The target is a bacterial thioesterase.

Target sequence: MSQRAPVIYTTKIKPEWLDYNNHMNVAYYVLIFDEAGVQLVADLGLSEEVTKETNISWMVLENHITYNNEVVLDQPVEVRCQLLDYDSKRLHLYFEMYGADEEGGEYLASTLEQMAMCVDLNLRKACEFPALVATNIEQMAEEQKVLEKPVNIGRTIGIRRK

Starting binder sequence: DVSMRPPRGWRPSITRRRLADGRVRIDVVLRKGDAVVEVSFDADLPPPLREVASDAVASIGPERVPAKYALLRLKSGKLLLAIRLKRPLAN

Predicted complex (target, then binder):
């Protein structure tokens, strides 16, 4: 039973993201992932409206990114997200960016392993997720407990020698 | 005025009625194809605190499933709702 993390964000590769060699700058991979992260936390209930009302937001603490394939102009990009772990203040997330080639074939463009934290903007420090958000996180974890963990999480950057 | 972001692919329907004791019965129906999950709880509306979380009961056909709800009250009076079951919704 092979199941996949759900698609949480879609976009299309824009011409201004590519140079004259059809290469996308690494910053735009991060931009797409950041947009996906904003969508994810909004779906969990930490929307702009909730942040304005509560002064509670979220902050990215760590990213580990791999760049696996080049992207294709004007083709759709889908970002899938798996919840790896969480506590009352933090999310440990794994995002996968999938592109489509000119024939519509799917390929893995990039991965992001992320640690994010709930923050109180007034106190400028970590805080617990609001109960609304925590309830949604718990349901996400329950839905996803059948997913296998990705094989490449927890890797450090280094030259692999035999 | 109660709303929720449903799980992906599920469509929510939320109804409410006032009970004789003055509390409000909230009934949530989540639908995805032929799958139906019903969640019910009674609440004081407006809630006494900005955030309220407590137990609820879900029904999947004849099966009763323990559940929880959380409400967040906005200054506008709008109530945001989240529901959790102790099992995946797709089961």
């Amino acid at each position: 039973m092979s199941q996949r993390a759900p698609v949480i964000y879609t976009t299309k590769i824009k011409p201004e993201w590519l140079d004259y060699n059809n290469h996308m700058n690494v910053a735009y991979y991060v931009l797409i992932f950041d947009e996906a992260g904003v969508q994810l936390v909004a779906d969990l209930g930490l929307s702009e409206e909730v942040t304005k009302e509560t002064n509670i937001s979220w902050m990215v603490l760590e990213n580990h990114i791999t760049y696996n394939n080049e992207v294709v102009l004007d083709q759709p990009v889908e970002v899938r997200c798996q919840l790896l772990d969480y506590d009352s203040k933090r999310l440990h997330l794994y995002f996968e960016m999938y592109g489509a080639d000119e024939e519509g074939g799917e390929y893995l463009a990039s991965t992001l392993e992320q640690m994010a934290m709930c923050v109180d903007l007034n106190l400028r420090k970590a805080c617990e997720f609001p109960a609304l958000v925590a309830t949604n996180i718990e349901q996400m974890a329950e839905e996803q407990k059948v997913l296998e963990k990705p094989v490449n999480i927890g890797r450090t950057i280094g030259i692999r020698r035999k | 005025d109660v709303s929720m972001r449903p799980p992906r692919g599920w469509r929510p329907s939320i109804t409410r009625r006032r009970l004789a004791d003055g509390r409000v019965r909230i009934d949530v129906v989540l639908r995805k194809g032929d799958a139906v999950v019903e969640v019910s709880f009674d609440a004081d509306l407006p809630p006494p605190l900005r955030e309220v979380a407590s137990d609820a009961v879900a029904s999947i056909g004849p099966e009763r499933v323990p559940a929880k709800y959380a409400l967040l009250r906005l200054k506008s009076g709008k109530l945001l709702l989240a529901i959790r079951l102790k099992r995946p919704l797709a089961n």

Both the structures and the verdicts on binding described here come from computation; nothing was measured at the bench.

Is binding to the target preserved in the L72E mutant? The edit replaces Leu72 of the binder, on its fifth strand, with glutamate. In the incumbent, which for now is the starting design, Leu72 lies against the target's Val50 and Leu132, two greasy side chains.

Result: No, predicted binding is greatly reduced, and the incumbent stays. The model can no longer place the binder reliably, so there are no new contacts to read. A likely reason is that glutamate brings a negative charge to a spot where the target offers only greasy surface.

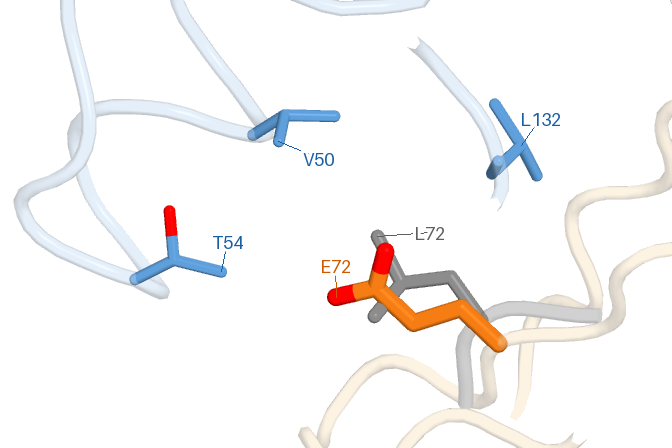
Close-up of L72E, with the old side chain in gray, the new one in orange and the target's Val50, Thr54 and Leu132 in blue. Here and below, any dashes link polar atoms that lie close in one sampled model; only those that persist from model to model count as bonds in the text.

Claim: the L85E mutant and the incumbent bind the target about equally. True or false? Leu85 sits on the binder's sixth strand, where its backbone hydrogen-bonds to the target's Gln139. The edit puts glutamate there.

Result: False; the mutant is predicted to bind far worse, and the incumbent stays. No dependable placement comes out of the model. The recorded contact belongs to the backbone, which the edit leaves in place, so it doesn't explain the loss. Swapping a greasy side chain for a charged one is the probable cause.

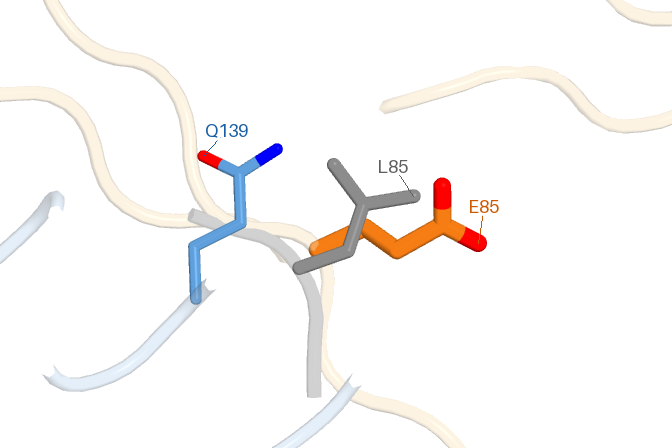
Close-up of L85E, with the target's Gln139 drawn.

Comment on whether L72E/R87K favours or disfavours binding to the target. Leu72 again gives way to glutamate, losing the side chain that rests on the target's Val50 and Leu132. Arg87, in a loop of the binder, becomes lysine; it only grazes the target's Gln139, Glu142 and Glu143.

Result: It strongly disfavours binding, by prediction, and the incumbent stays. Once more the binder has no trustworthy position on the target. L72E alone has the same fate, so the charge at position 72 is probably enough to account for this. The milder edit, which keeps a positive charge at 87, can't be judged here.

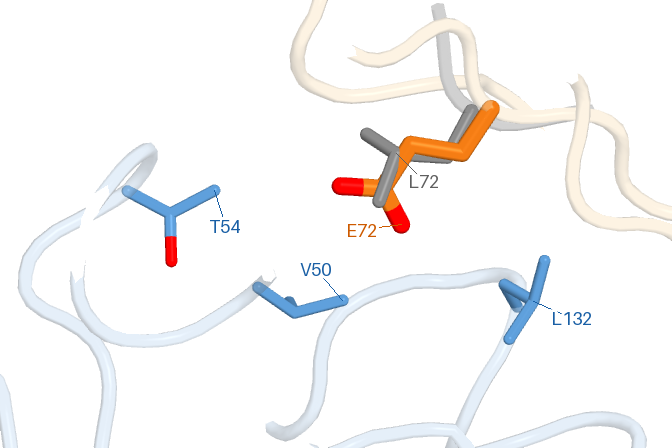
Close-up of L72E in the double mutant, with the target's Val50, Thr54 and Leu132 drawn.

I'm planning to introduce L81A. What happens to binding? Leu81 is on the binder's sixth strand and has only a light touch on the target's Leu132. The edit trims it to alanine.

Result: Predicted binding decreases sharply, and the incumbent stays. The model finds no convincing way to dock the mutant. So slight a contact doesn't explain so large a drop. Perhaps the bulk of Leu81 matters more inside the binder itself, though the contacts can't confirm that.

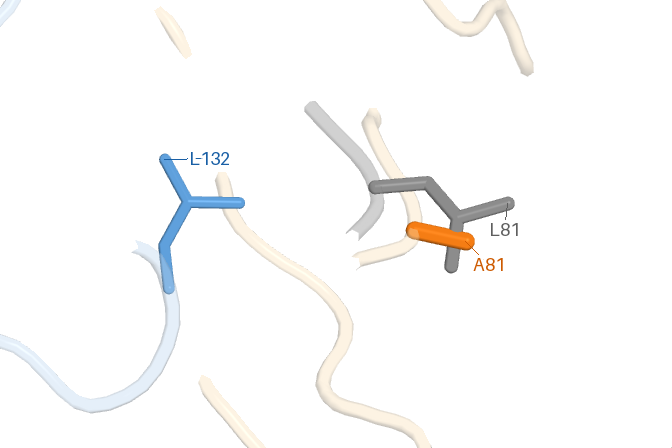
Close-up of L81A, the mutant laid onto the earlier design's pose, with the target's Leu132 drawn.

Would A82R make the binder better? Ala82, next along the sixth strand, fits against the target's Leu132 and Thr135. The edit exchanges this small residue for arginine, which is long and positively charged.

Result: Probably not; it looks far worse in the prediction, and the incumbent stays. The mutant's position on the target is left unresolved. Alanine's small size probably lets the strand sit close to the target here, and arginine is likely too big for the space.

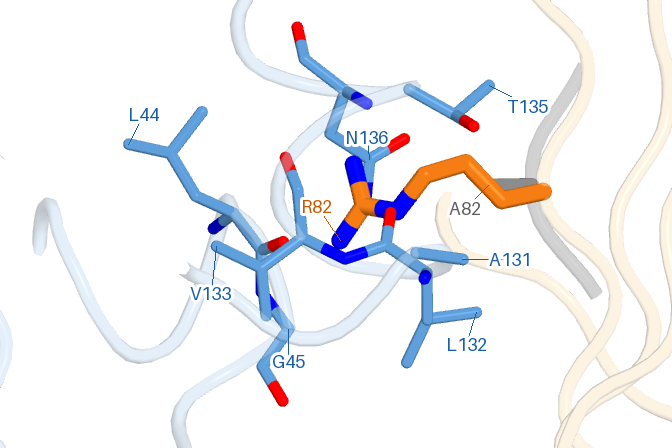
Close-up of A82R, the mutant laid onto the earlier design's pose, with the target's Leu44, Gly45, Ala131, Leu132, Val133, Thr135 and Asn136 drawn.

Is binding to the target preserved in the R8K/K78E mutant? Arg8, in a loop near the binder's start, lies against the target's Val7 and hydrogen-bonds to its backbone. Lys78, on the sixth strand, forms a salt bridge with the target's Glu49. The edits make the first lysine and the second glutamate.

Result: No, predicted binding is greatly reduced, and the incumbent stays. The model doesn't settle on a placement. K78E would set a negative charge against Glu49, a plausible source of trouble, but the two edits come together and neither can be blamed alone.

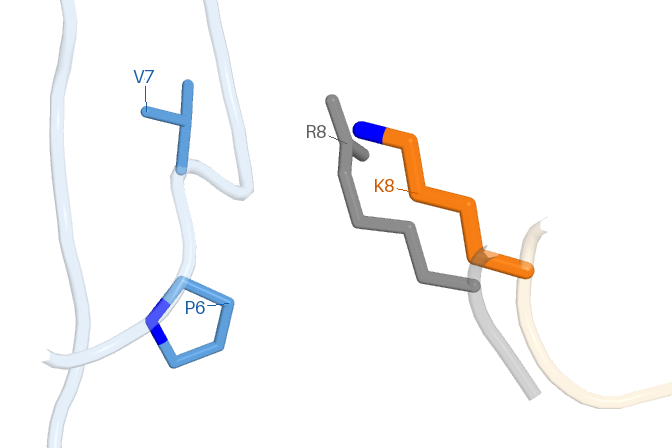
Close-up of R8K, with the target's Pro6 and Val7 drawn.

Claim: the R5M mutant and the incumbent bind the target about equally. True or false? Arg5, in a loop of the binder, forms a salt bridge with the target's Asp43, rests on Ala42 and Asp43, and hydrogen-bonds to the backbone of Ala42. The edit substitutes methionine, which has no charge.

Result: False; the mutant is predicted to bind worse, and the incumbent stays. Met5 still lies against the target's Asp43 and now Gly45, but the salt bridge and hydrogen bond are gone. Leu89 of the binder also loses its contact with the target's Glu143. The missing positive charge is the likeliest reason.

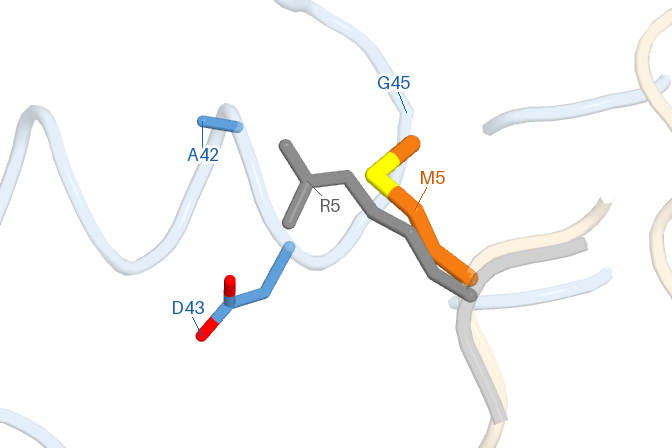
Close-up of R5M, with the target's Ala42, Asp43 and Gly45 drawn.

Comment on whether E51L favours or disfavours binding to the target. Glu51, on the binder's fourth strand, sits against the target's Pro130, and its side chain hydrogen-bonds to the backbone of Ala131. The edit makes it leucine.

Result: It strongly disfavours binding, by prediction, and the incumbent stays. No believable complex is returned. Leucine can't make the side-chain hydrogen bond that glutamate makes, which probably leaves part of the target's backbone unsatisfied.

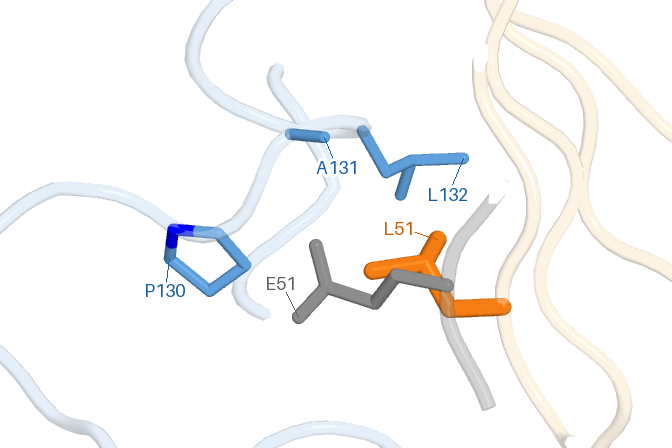
Close-up of E51L, with the target's Pro130, Ala131 and Leu132 drawn.

I'm planning to introduce I83L. What happens to binding? Ile83 is on the binder's sixth strand and only skims the target's Thr135 and Gln139. The edit swaps one greasy side chain for another of the same size but different shape.

Result: Predicted binding increases, and the mutant becomes the incumbent. Leu83 touches the same two residues just as lightly. The changes are elsewhere: Arg5 of the binder leaves Ala42 and Asp43, now resting on the target's Asn136 and forming a salt bridge with Glu143, while Arg8 reaches Pro6. Why so small an edit would cause this isn't clear from the contacts.

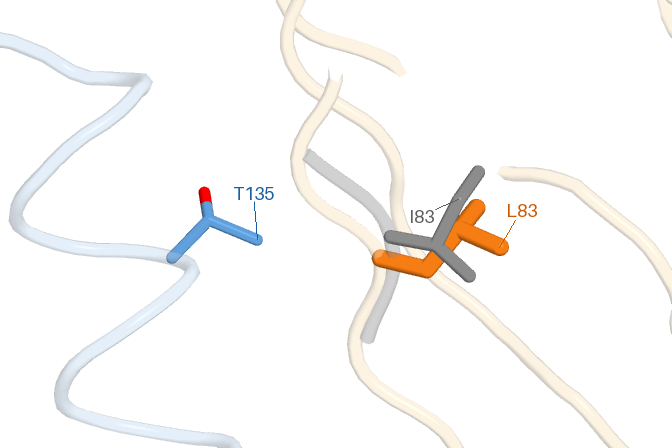
Close-up of I83L, with the target's Thr135 drawn.

Would A53V/L74R make the binder better? Ala53, on the binder's fourth strand, just meets the target's Ala131. Leu74, on the fifth strand, lies along the target's Glu49 and Glu53. The edits enlarge the first to valine and turn the second into arginine.

Result: Probably not; it looks far worse in the prediction, and the incumbent stays. The model gives no firm placement. Arginine's charge is opposite to that of the two glutamates, so charge doesn't explain the loss. Added bulk at either position may be at fault, but the edits can't be separated.

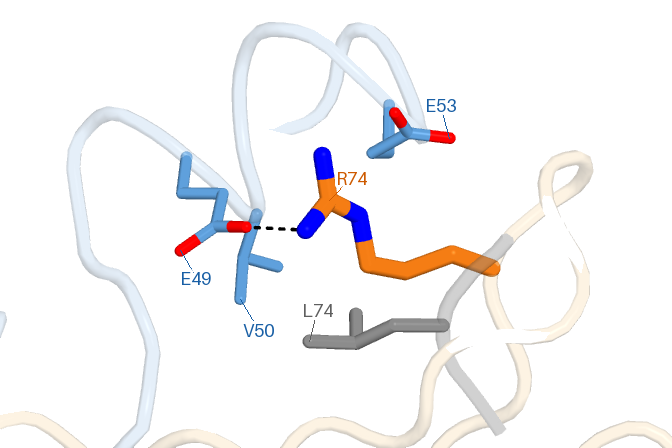
Close-up of L74R, with the target's Glu49, Val50 and Glu53 drawn.

Is binding to the target preserved in the R50P/K86E mutant? Arg50, on the binder's fourth strand, holds a salt bridge with the target's Glu53. Lys86, on the sixth strand, has no lasting contact with the target. The edits introduce proline and glutamate.

Result: Yes, predicted binding is essentially preserved, and the incumbent stays. Pro50 makes no lasting contact, Glu86 grazes the target's Glu142, and the binder's Lys68 loses its salt bridge with Glu138. These ion pairs may add little here, although two edits made together could also mask each other.

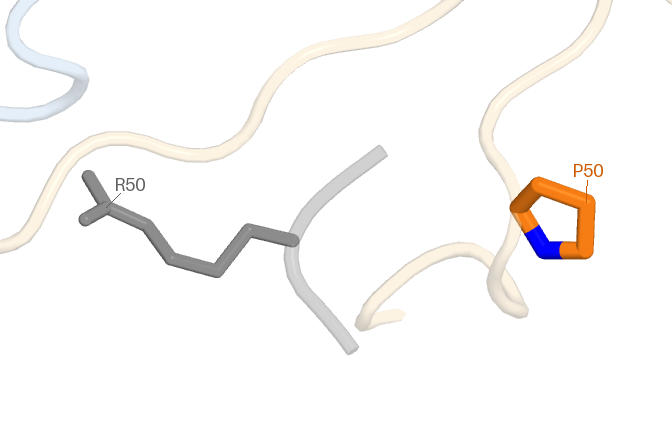
Close-up of R50P, the old binder laid onto the new pose, with no target residue close enough to be drawn.

Claim: the L49R mutant and the incumbent bind the target about equally. True or false? Leu49, on the binder's fourth strand, has no lasting contact with the target. The edit makes it arginine.

Result: True, about equally, as far as the prediction goes, and the incumbent stays. Arg49 makes no lasting contact either, yet the binder shifts. Arg5 returns to the target's Ala42 and Asp43, giving up Asn136 and the salt bridge with Glu143, and Arg8 leaves Pro6. The contacts lost and gained probably offset each other.

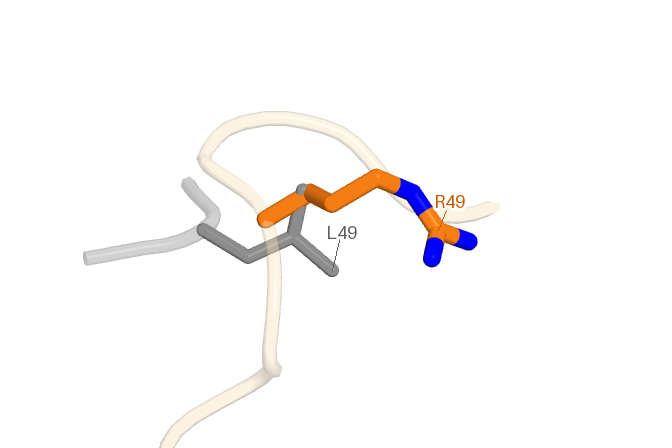
Close-up of L49R, with no target residue close enough to be drawn.

Comment on whether P88L favours or disfavours binding to the target. Pro88, in a loop near the binder's end, rests on the target's Glu142. The edit makes it leucine.

Result: It does neither, by prediction, and the incumbent stays. Leu88 covers both Glu142 and Glu143 of the target. Elsewhere the binder's Arg5, Leu49 and Glu51 gain contacts with the target's Asp43, Glu53 and Pro130, while Arg8 loses a backbone hydrogen bond to Glu143 and Arg50 its salt bridge with Glu53. Again, gains and losses seem to cancel.

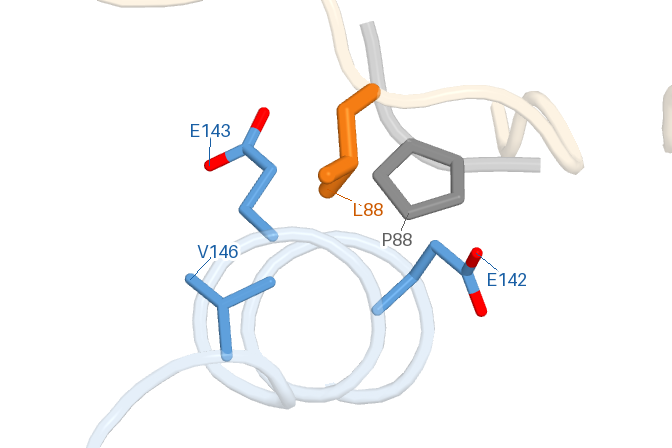
Close-up of P88L, with the target's Glu142, Glu143 and Val146 drawn.

I'm planning to introduce W10Y/L85I. What happens to binding? Trp10, in a loop of the binder, has no lasting contact with the target. Leu85, on the sixth strand, hydrogen-bonds through its backbone to the target's Gln139. The edits bring in tyrosine and isoleucine.

Result: Predicted binding increases, and the mutant becomes the incumbent. Ile85 keeps the backbone bond, and Tyr10 still makes no lasting contact. Arg5, Leu49 and Glu51 gain contacts with the target's Asp43, Glu53 and Pro130, while Arg50 loses its salt bridge and Leu72 its hold on Val50. The contacts don't show which edit helps. Both keep the general character of the old residue, aromatic at 10 and greasy at 85.

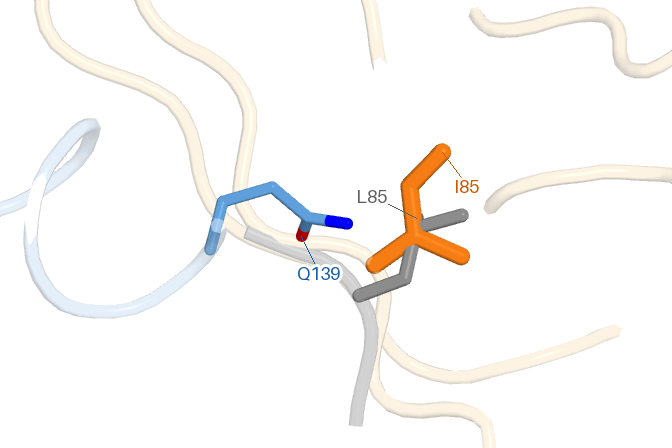
Close-up of L85I, with the target's Gln139 drawn.

Would R8P make the binder better? Arg8 now lies against the target's Pro6, its side chain hydrogen-bonds to the backbone of Arg4, and its own backbone bonds to Glu143. It also sits near the target's Arg80, a like charge. The edit makes it proline.

Result: Probably not; it looks unchanged in the prediction, and the incumbent stays. Pro8 keeps only a contact with the target's Glu143. Relief from the like charge may make up for the lost bonds.

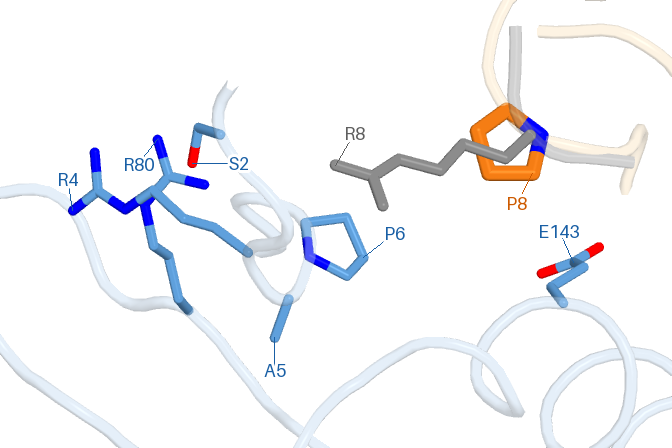
Close-up of R8P, with the target's Ser2, Arg4, Ala5, Pro6, Arg80 and Glu143 drawn.

Is binding to the target preserved in the L83S mutant? Leu83, on the sixth strand, lightly touches the target's Thr135, Asn136 and Gln139. The edit replaces it with serine, which is small and polar.

Result: No, predicted binding is greatly reduced, and the incumbent stays. The mutant's pose can't be relied on. The light contacts don't account for such a loss, but serine lacks leucine's greasy bulk, which this strand probably needs.

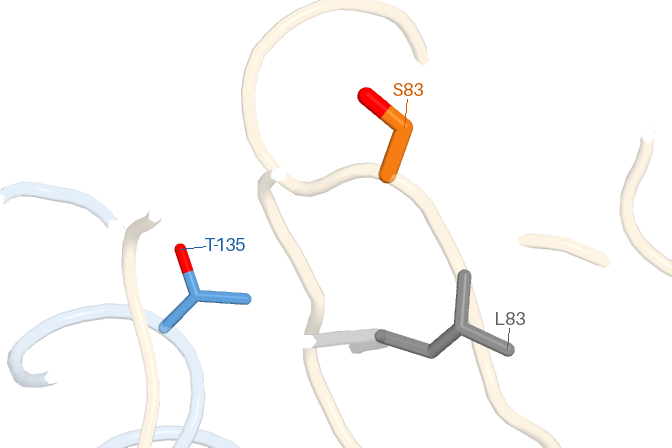
Close-up of L83S, the mutant laid onto the earlier design's pose, with the target's Thr135 drawn.

Claim: the R8Y mutant and the incumbent bind the target about equally. True or false? Arg8 has the same contacts as before: the target's Pro6, the backbone of Arg4, Glu143 and the nearby Arg80. The edit makes it tyrosine, aromatic and uncharged.

Result: True, about equally by prediction, and the incumbent stays. Tyr8 still lies on the target's Pro6 and keeps the backbone bond to Glu143, but the bond to Arg4 is gone. Arg84 of the binder now sits near the target's Lys145, a like charge. Losing one such clash at Arg80 while gaining another may leave the balance level.

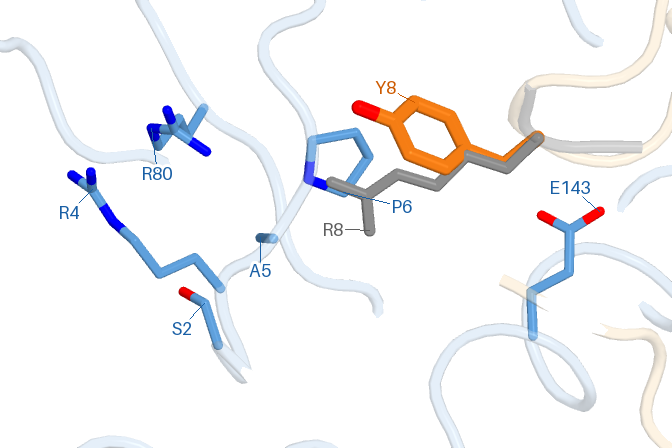
Close-up of R8Y, with the target's Ser2, Arg4, Ala5, Pro6, Arg80 and Glu143 drawn.

Comment on whether R8E favours or disfavours binding to the target. The edit reverses the charge of Arg8, which touches the target's Pro6 and Arg4, bonds to Glu143 through its backbone and lies near Arg80.

Result: It does neither, by prediction, and the incumbent stays. Glu8 keeps only the backbone bond to the target's Glu143, and no salt bridge with Arg80 appears. The side chain here probably contributes little.

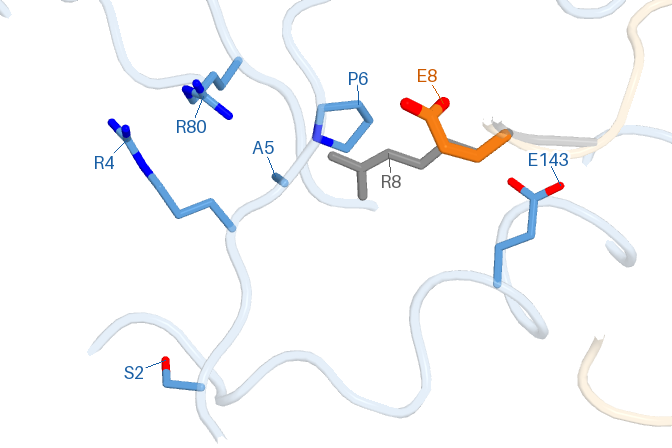
Close-up of R8E, with the target's Ser2, Arg4, Ala5, Pro6, Arg80 and Glu143 drawn.

The best design is therefore the incumbent after W10Y/L85I, which also carries I83L. It is predicted to bind far better than the starting design.

Final binder sequence: DVSMRPPRGYRPSITRRRLADGRVRIDVVLRKGDAVVEVSFDADLPPPLREVASDAVASIGPERVPAKYALLRLKSGKLLLALRIKRPLAN

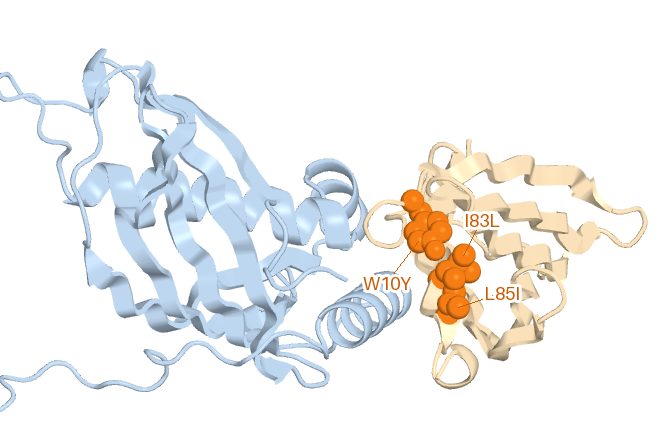
The whole final complex, with the target in pale blue, the binder in pale orange and the side chains that differ from the start as orange spheres.

What does this target want from a binder? The predictions favor a greasy, closely fitting centre on the binder's last two strands. Position 72 needs a greasy side chain against the target's Leu132, not glutamate. Position 82 should stay small, and 81 should keep its leucine. At 83, leucine is favored over isoleucine, and serine is to be avoided. Position 85 accepts leucine or isoleucine but not glutamate. Leucine at 74 looks worth keeping, though its only test came alongside A53V.

Around that centre, a few polar side chains matter. Glu51 should stay for its bond to the target's backbone at Ala131. Arg5 should keep its positive charge, which can pair with Asp43 or Glu143. Lys78, facing Glu49, is probably best left positive, though its reversal was tried only together with R8K.

Other positions look forgiving. Position 8 takes arginine, proline, tyrosine or glutamate with little predicted change, and 49 and 88 each tolerate the one edit tried. The salt bridge from Arg50 seems dispensable, with the caution that it was removed together with another change. The main things to avoid are charge or bulk in the greasy centre and the loss of greasy bulk on the last strand, even where a residue hardly touches the target.